# Redesigning a minibinder against antitermination protein Q

The target was antitermination protein Q, and the starting design was a helical minibinder of 90 residues. Nothing was tested at the bench: the structures and all changes in binding came from computation.

Target sequence: MVKMSRKELLERFEEAVYTAKRLPPIIIPGCKAVWPDIIYTPLEILQQEKRPIKLRPSSEQLSRLDEVLSWTPLLTELERKLIWYKAQRKPWKFICTVLGISRSSANDKLNKALDYLSDKIEQL

Starting design: SQEEKKEKLIKSFKKARKELIEKPNSKEFDEALEKFIDDIGKFHGVKYSKEEFKELYRSIKRLLFLIKIQYPGAKEATEKMDELLKAILQ

Here is the predicted structure of the unmutated complex.
Amino acid sequence: MVKMSRKELLERFEEAVYTAKRLPPIIIPGCKAVWPDIIYTPLEILQQEKRPIKLRPSSEQLSRLDEVLSWTPLLTELERKLIWYKAQRKPWKFICTVLGISRSSANDKLNKALDYLSDKIEQL
Amino acid sequence: SQEEKKEKLIKSFKKARKELIEKPNSKEFDEALEKFIDDIGKFHGVKYSKEEFKELYRSIKRLLFLIKIQYPGAKEATEKMDELLKAILQ
């Protein structure tokens, strides 16, 4: 039985972030608004509009995103913030400032969260 | 009335938002999200097919989770989700 390493697990979260940034606009029948425009900055919207058509996620990529999102209830709110910031490749200076914890504490909490998550996912 | 449908839509959205922030990916959140989507259809006078509802559910759930990722503070996420509600009410 193969358990995901810290690196492999974090890579799944990084993949999820990348998939999420490529989601197509949501069209709600009867509604005038298109929802993804609310999330993205003007620069990100411009970059998305100029990207090749291959930027849209496949069905499998969407399923992998949904799977990663289903793991988040296993974590505390602090742990979720840490993992998602790292998955977005935010620098430690930014993460520590926003969360109000030391780099040593943040790194320790991140690693423990990844280990815990890896253990729980293996038991699924 | 349309105003009653608007009030129900706002109420079900606020419940889905609360459950997402407090109990992400819970049964309570999923039920609130389903109610919210049903109320969207009622407000706009559209009845969603089974397949349309399923796709809306998955798409909207991902979007709400993405907002929490982009805006990890509860206040920030709440404000961004309220912008989504404003868009739906237009």
């Amino acid at each position: 039985m193969v358990k995901m390493s810290r690196k492999e697990l974090l890579e799944r979260f990084e993949e999820a972030v990348y998939t999420a940034k490529r989601l197509p606009p949501i069209i709600i029948p009867g509604c005038k608004a298109v929802w993804p425009d609310i999330i993205y900055t003007p620069l990100e919207i411009l970059q998305q509009e100029k990207r090749p058509i291959k930027l849209r996620p496949s069905s499998e990529q969407l399923s992998r995103l949904d799977e990663v999102l289903s793991w988040t209830p296993l974590l505390t709110e602090l742990e979720r913030k840490l993992i998602w910031y790292k998955a977005q490749r935010k620098p430690w200076k930014f993460i520590c400032t926003v969360l109000g914890i030391s780099r040593s504490s943040a790194n320790d909490k991140l690693n423990k969260a990844l280990d815990y998550l890896s253990d729980k996912i293996e038991q699924l | 009335s349309q105003e009653e449908k608007k009030e129900k839509l706002i109420k079900s959205f606020k419940k889905a938002r609360k459950e997402l922030i407090e109990k992400p990916n819970s049964k309570e959140f999923d039920e609130a999200l389903e109610k919210f989507i049903d109320d969207i259809g009622k407000f706009h006078g559209v009845k969603y097919s089974k397949e349309e509802f399923k796709e809306l559910y998955r798409s909207i759930k991902r979007l709400l989770f993405l907002i929490k990722i982009q805006y990890p503070g509860a206040k920030e996420a709440t404000e961004k989700m309220d912008e989504l509600l404003k868009a739906i009410l237009q």

The binder's third helix ran along the target, with R62 forming a salt bridge to target D66, and F65, L66 and I69 resting against target L69, A20 and W84, respectively. A long target loop, from about I26 to I39, formed the rest of the site. Binder H44 and Y48 hydrogen-bonded to its backbone, while binder L56, I60, L63, L84 and I88 met its nonpolar side chains. Each round made one or two swaps in the working design, the best binder up to that point, and was judged against it.

1. R58→L was predicted to be severely damaging. The arginine, in the third helix, had only grazed target D66, whereas the leucine lay against target L23, P24 and R56. The binder shifted, and its N25, R62 and K80 lost contact with target P73, L65 and I38, respectively. The new nonpolar contacts apparently came at the expense of a better overall fit.

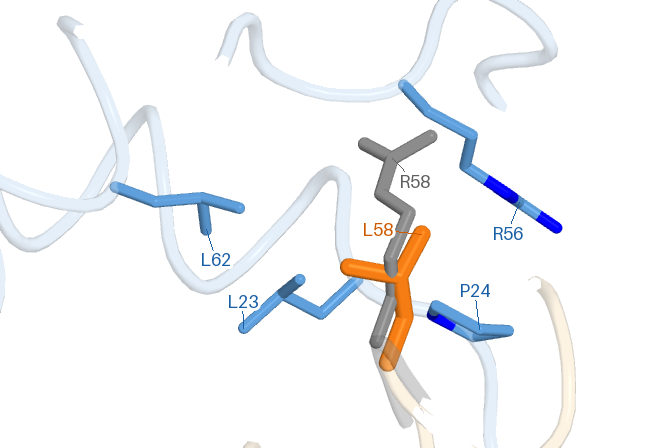
R58→L near target L23, P24 and R56, with the old binder laid onto the new pose, the old side chain gray, the new one orange and target residues blue. These views use one predicted model apiece and draw its polar contacts as dashes; the text follows the consensus of the predictions, so the two can differ.

2. With V46→Q + R62→K, predicted affinity fell sharply. In a binder loop, Q46 kept the valine's contact with target P29 and added G30. K62 still touched target L23 and L62, but lacked the arginine's contact with target L65 and its salt bridge to D66. Lysine retains the charge with less reach and fewer hydrogen-bond donors, a plausible cause, although the swaps were not tried separately.

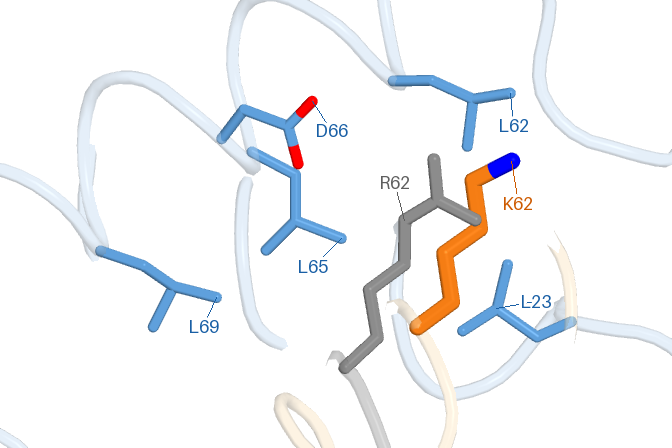
R62→K with target L23, L62, L65 and D66.

3. L63→F + F65→L ranked higher and became the working design. Both positions lay in the third helix. L63 had touched target I26, W35 and I39; the phenylalanine kept I26 and exchanged the other two for I38. L65 met target L69 just as F65 had, and binder S59 lost touch with target I26. An aromatic ring may fit better between the target's isoleucines, but the gain belonged to the pair.

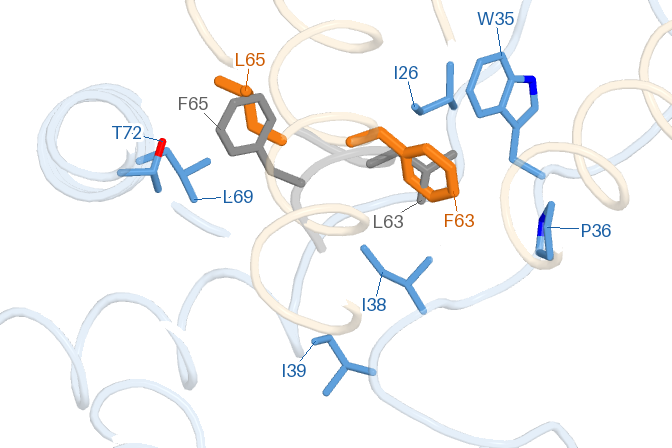
L63→F + F65→L with target I26, W35, I38, I39 and L69.

4. K68→L was predicted to be tolerated, with no gain, and was not kept. This third-helix lysine had formed a salt bridge with target E77 while sitting near the like-charged target R80. Leucine merely brushed R80. Removing an attraction and a repulsion together may have left the balance unchanged.

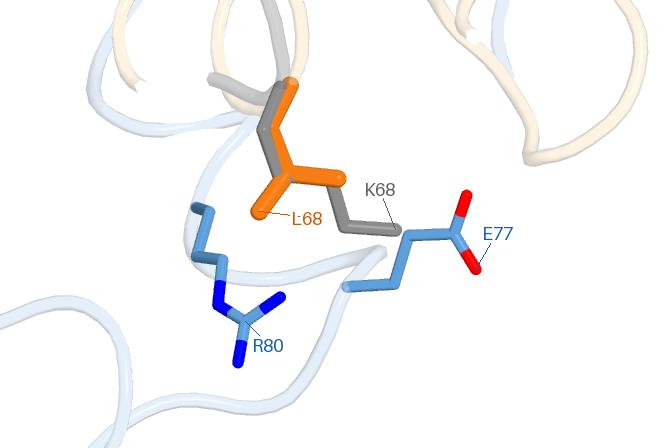
K68→L with target E77 and R80.

5. H44→K made the binder far less likely to bind, by the model. The histidine, in the second helix, had hydrogen-bonded to the backbone of target G30 and nestled against G30 and C31. The variant had no reliable placement on the target. A flexible lysine probably could not reproduce the ring's combination of flat surface and well-positioned hydrogen bond.

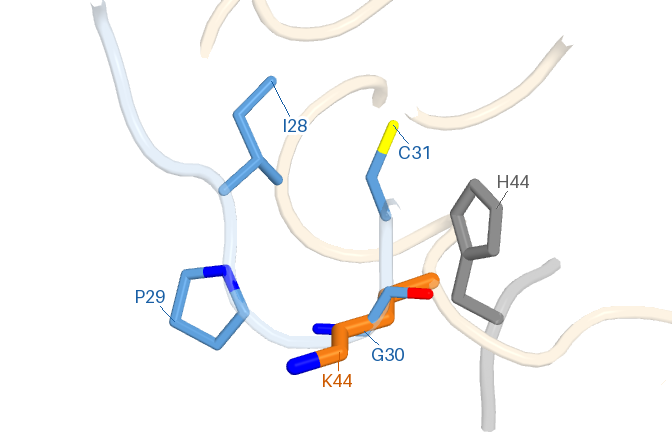
H44→K overlaid on the earlier pose, near target P29, G30 and C31.

6. I60→P ranked far lower. The isoleucine had rested on target I26, and with proline no dependable complex emerged. Proline lacks the backbone NH that a helix needs, so it probably distorted the third helix, which carried much of the interface.

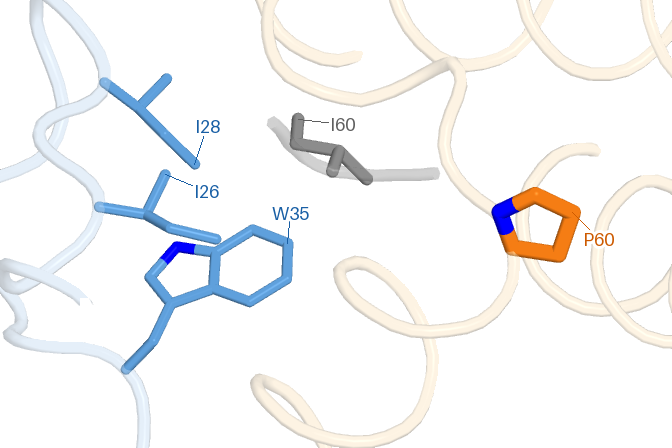
I60→P overlaid on the earlier pose, near target I26, I28 and W35.

7. After L56→Y, predicted affinity was about the same, and the leucine stayed. Either side chain reached from the third helix to target I28 and P29. Binder S59 regained target I26, while binder Y48 lost its hydrogen bond to the backbone of target P29. The site seemed to accept a larger, mostly nonpolar residue without rewarding it.

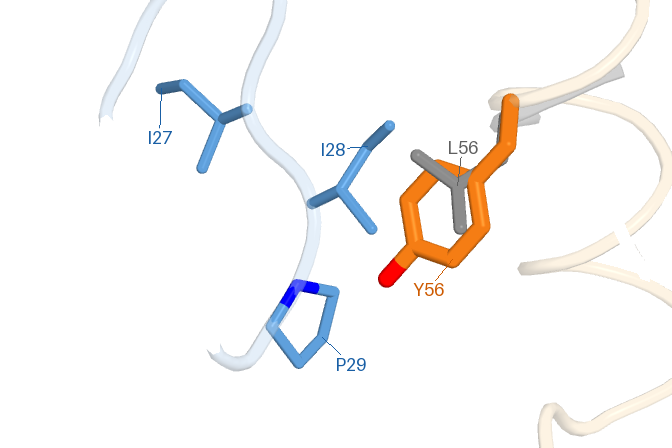
L56→Y with target I27, I28 and P29.

8. I60→Y + Q70→L ranked level with the working design and was set aside. Y60 preserved the contact with target I26 and added a hydrogen bond to the backbone of target I27. Farther along the helix, L70 gave up the glutamine's hydrogen bonds to target W84 and Q88 and touched target L46 instead. Other contacts came and went, including the loss of binder Y48's backbone hydrogen bond, so gains and losses may have cancelled.

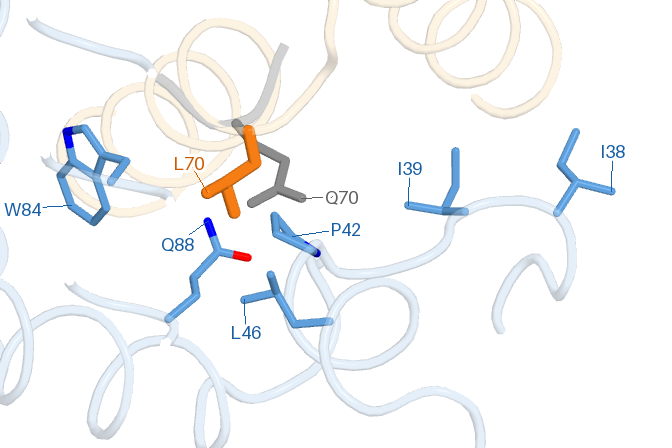
Q70→L with target L46, W84 and Q88.

9. R62→S + I88→T was predicted to bind much worse, and its position on the target was uncertain. Serine was too short to replace the arginine's bridge to target D66 or its contacts with three target leucines. Threonine put a hydroxyl where I88, in the fourth helix, had met target W35. Either change could have been responsible.

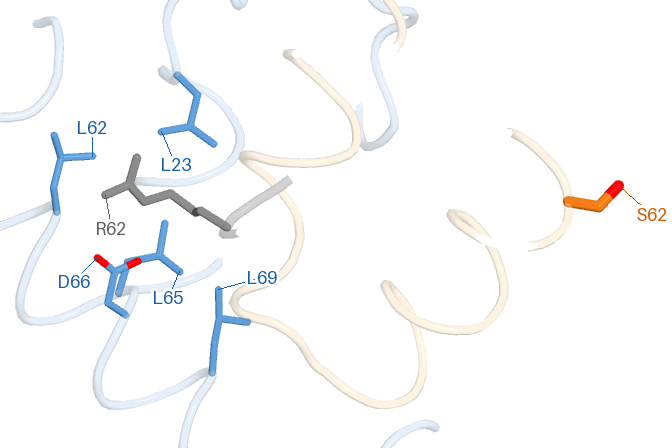
R62→S overlaid on the earlier pose, near target L23, L62, L65 and D66.

10. K80→Y + E83→Q left the ranking essentially unchanged and was not adopted. These fourth-helix residues had only skimmed target D37 and P36, respectively. Y80 hydrogen-bonded to the backbone of target P36 and lay against P36 and I38, while Q83 made no lasting contact. The added contacts did not explain the flat result.

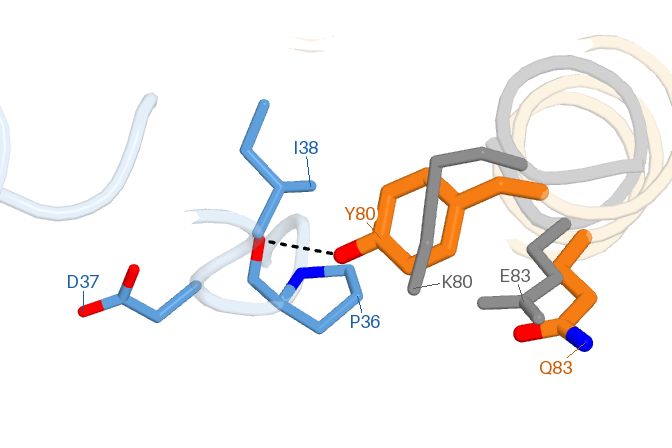
K80→Y + E83→Q with target P36, D37 and I38.

11. For R58→P + R62→Y, predicted affinity dropped steeply. In the working design both arginines formed salt bridges with target D66, and the variant could not be placed with confidence. It removed both charges and put a proline into the third helix, so lost pairing and helix distortion could not be told apart.

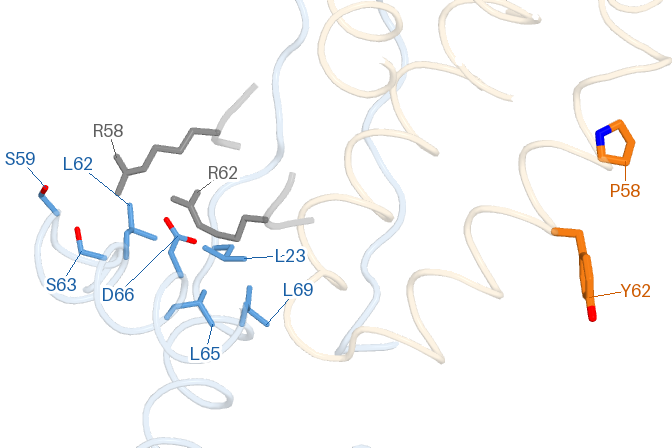
R58→P + R62→Y overlaid on the earlier pose, near target L23, L62 and D66.

12. P24→Y + I60→V was predicted to be highly damaging, leaving no trustworthy pose. The proline, in a binder loop, had lightly touched target P73 and R80, and I60 had met target I26. Tyrosine may have changed the loop's shape, or the shorter valine may have weakened the packing; the pair did not reveal which.

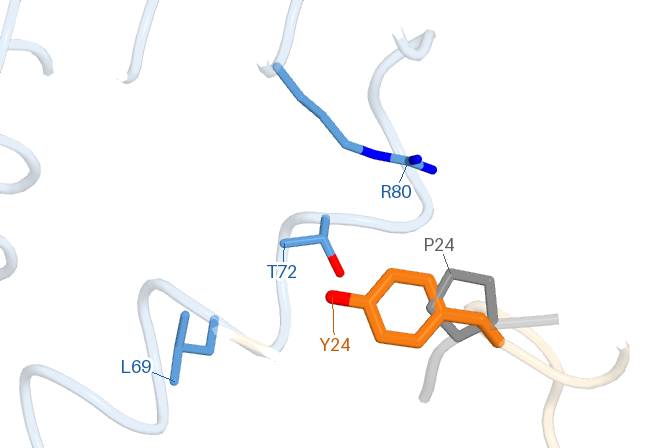
P24→Y overlaid on the earlier pose, near target L69, T72 and R80.

13. P24→L + L65→V ranked much lower, and the model found no convincing complex. The loop lost its rigid proline, while the helix residue that met target L69 became shorter. Valine is also a poorer helix former than leucine, so both swaps were plausible causes.

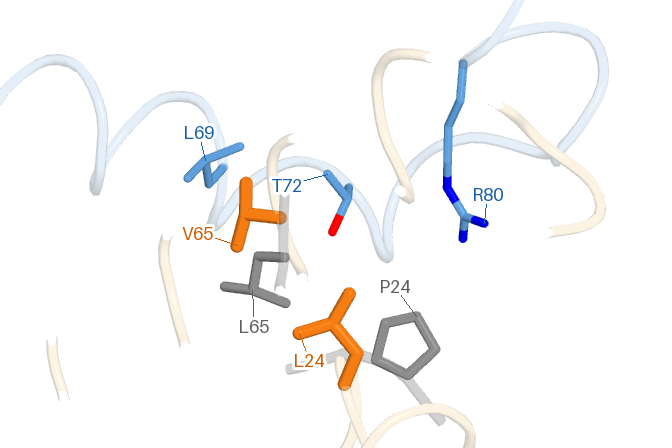
P24→L + L65→V overlaid on the earlier pose, near target L69, T72 and R80.

14. L56→E + K68→Q was far less likely to bind, according to the model. E56 left target I28 and P29 and scarcely reached I27. Q68 exchanged the bridge to target E77 for contact with target P73 and a backbone hydrogen bond with target R80. The binder moved, separating its Y48 from target P29 and breaking its Q70's bond to target W84. Since position 68 had already accepted a neutral residue, the charge placed against a nonpolar patch was the likelier culprit.

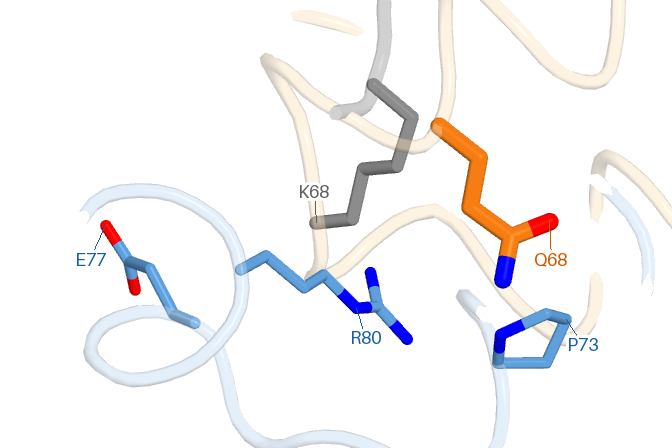
K68→Q with target P73, E77 and R80.

15. N25→S was predicted to be advantageous and joined the working design. The asparagine, in a binder loop, had leaned on target P73, which the serine hardly touched. Binder P24 now settled against P73, and binder Q70 gained contact with target I39 and a backbone hydrogen bond with target Y85. The smaller side chain may have helped by letting its neighbor sit closer.

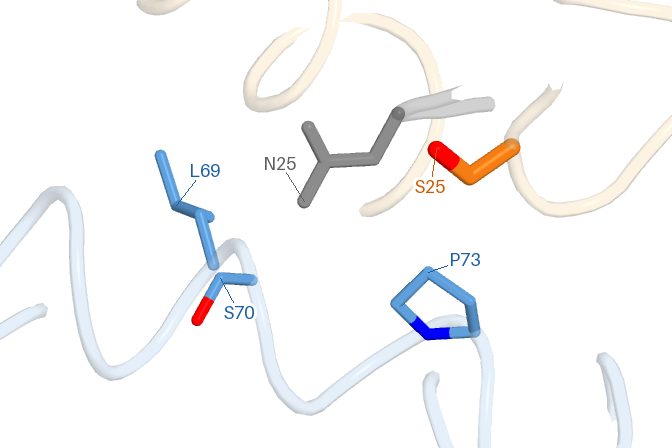
N25→S with target L69, S70 and P73.

16. R58→K + I69→F was predicted to bind worse. K58 lost the salt bridge to target D66 and found no stable partner. F69 kept the isoleucine's contacts with target R80 and W84 and added target L69 and T72. As in round 2, an arginine-to-lysine swap cost a salt bridge, though crowding by the new ring could also have contributed.

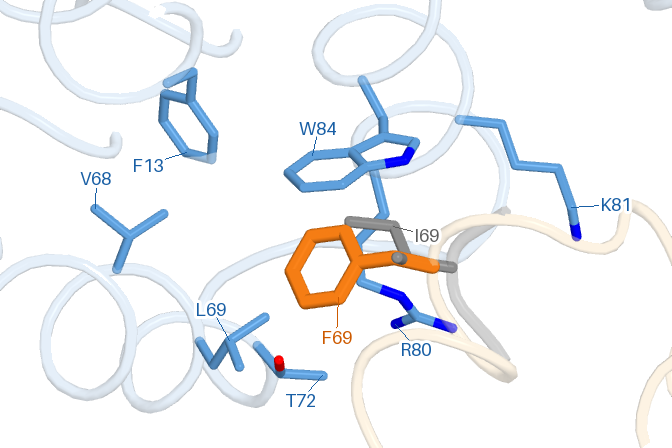
I69→F with target L69, T72, R80 and W84.

17. With P24→M, predicted affinity fell heavily. The proline had lain against target P73, and the methionine variant had no well-defined pose. This swap isolated a position that had also changed in rounds 12 and 13. Three different, largely nonpolar replacements had fared similarly, suggesting that proline's compact shape or its restraint on the loop was what mattered.

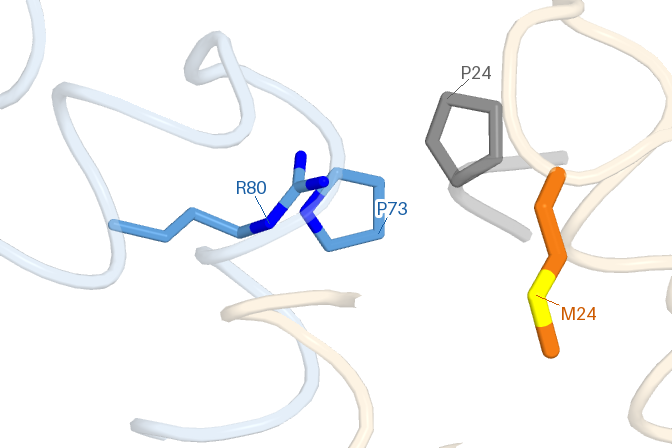
P24→M overlaid on the earlier pose, near target P73 and R80.

18. L66→M + E83→S ranked far below the working design, with no secure placement. L66 had reached from the third helix into a pocket lined by target A20, I38, L69 and W84, whereas E83 had only brushed target W35 and P36. The flexible, unbranched methionine was the stronger suspect, although this round could not establish that.

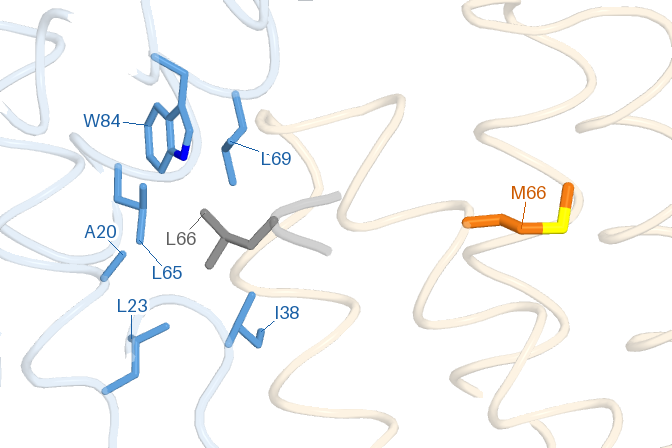
L66→M overlaid on the earlier pose, near target A20, I38, L69 and W84.

19. L66→V was predicted to be very damaging, and the pose again became unreliable. Valine was probably too short to fill the pocket between target A20, I38, L69 and W84. Together with the methionine variant, this suggested that the pocket needed leucine's shape as well as its nonpolar character.

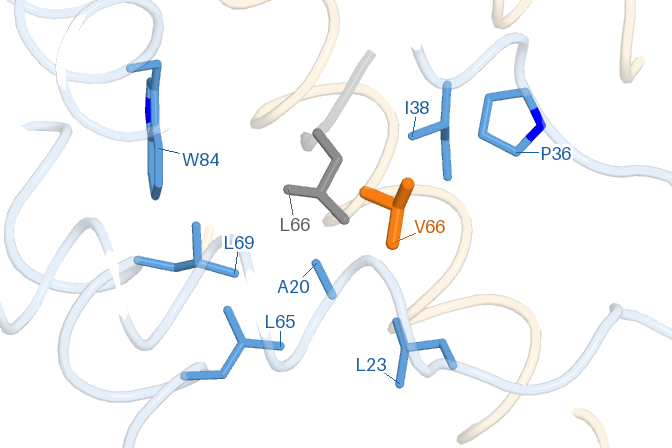
L66→V with target A20, I38, L69 and W84.

The best design carried L63→F + F65→L + N25→S. It ranked far higher than the start, and its interface was predicted with confidence.

Final design: SQEEKKEKLIKSFKKARKELIEKPSSKEFDEALEKFIDDIGKFHGVKYSKEEFKELYRSIKRFLLLIKIQYPGAKEATEKMDELLKAILQ

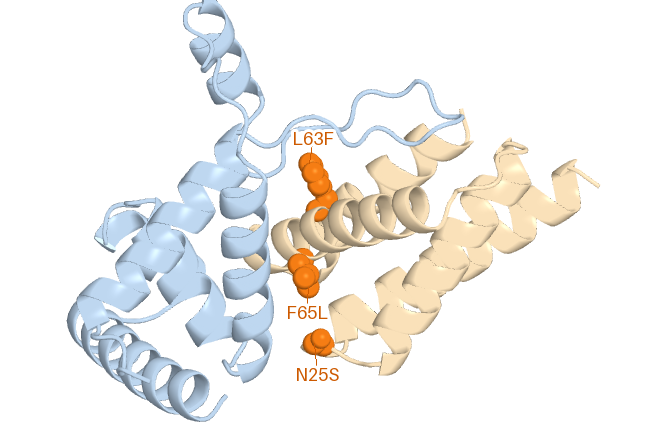
The final complex, with the target pale blue, the binder pale orange and the side chains that differ from the start shown as orange spheres.

The predictions favored an intact third helix presenting well-fitted nonpolar side chains: leucine at binder 66 for the pocket by target A20 and W84, and the pairing of F63 and L65 against target I26, I38 and L69. Arginines at binder 58 and 62 suited target D66, and every variant that replaced either ranked lower. The target's long loop was best served by histidine at binder 44 for the G30 backbone and by leucine or tyrosine at binder 56 for I28 and P29, with binder L84 and I88 covering target W35. Beside target P73, the model preferred proline at binder 24 followed by a small serine.

Binder positions 68, 70, 80 and 83 accepted some substitutions without predicted benefit. The predictions argued against proline within the third helix, replacing binder P24 or H44, shortening binder L66 and, less certainly, placing a charge against target I28 and P29. Extra contacts alone did not reliably raise predicted affinity.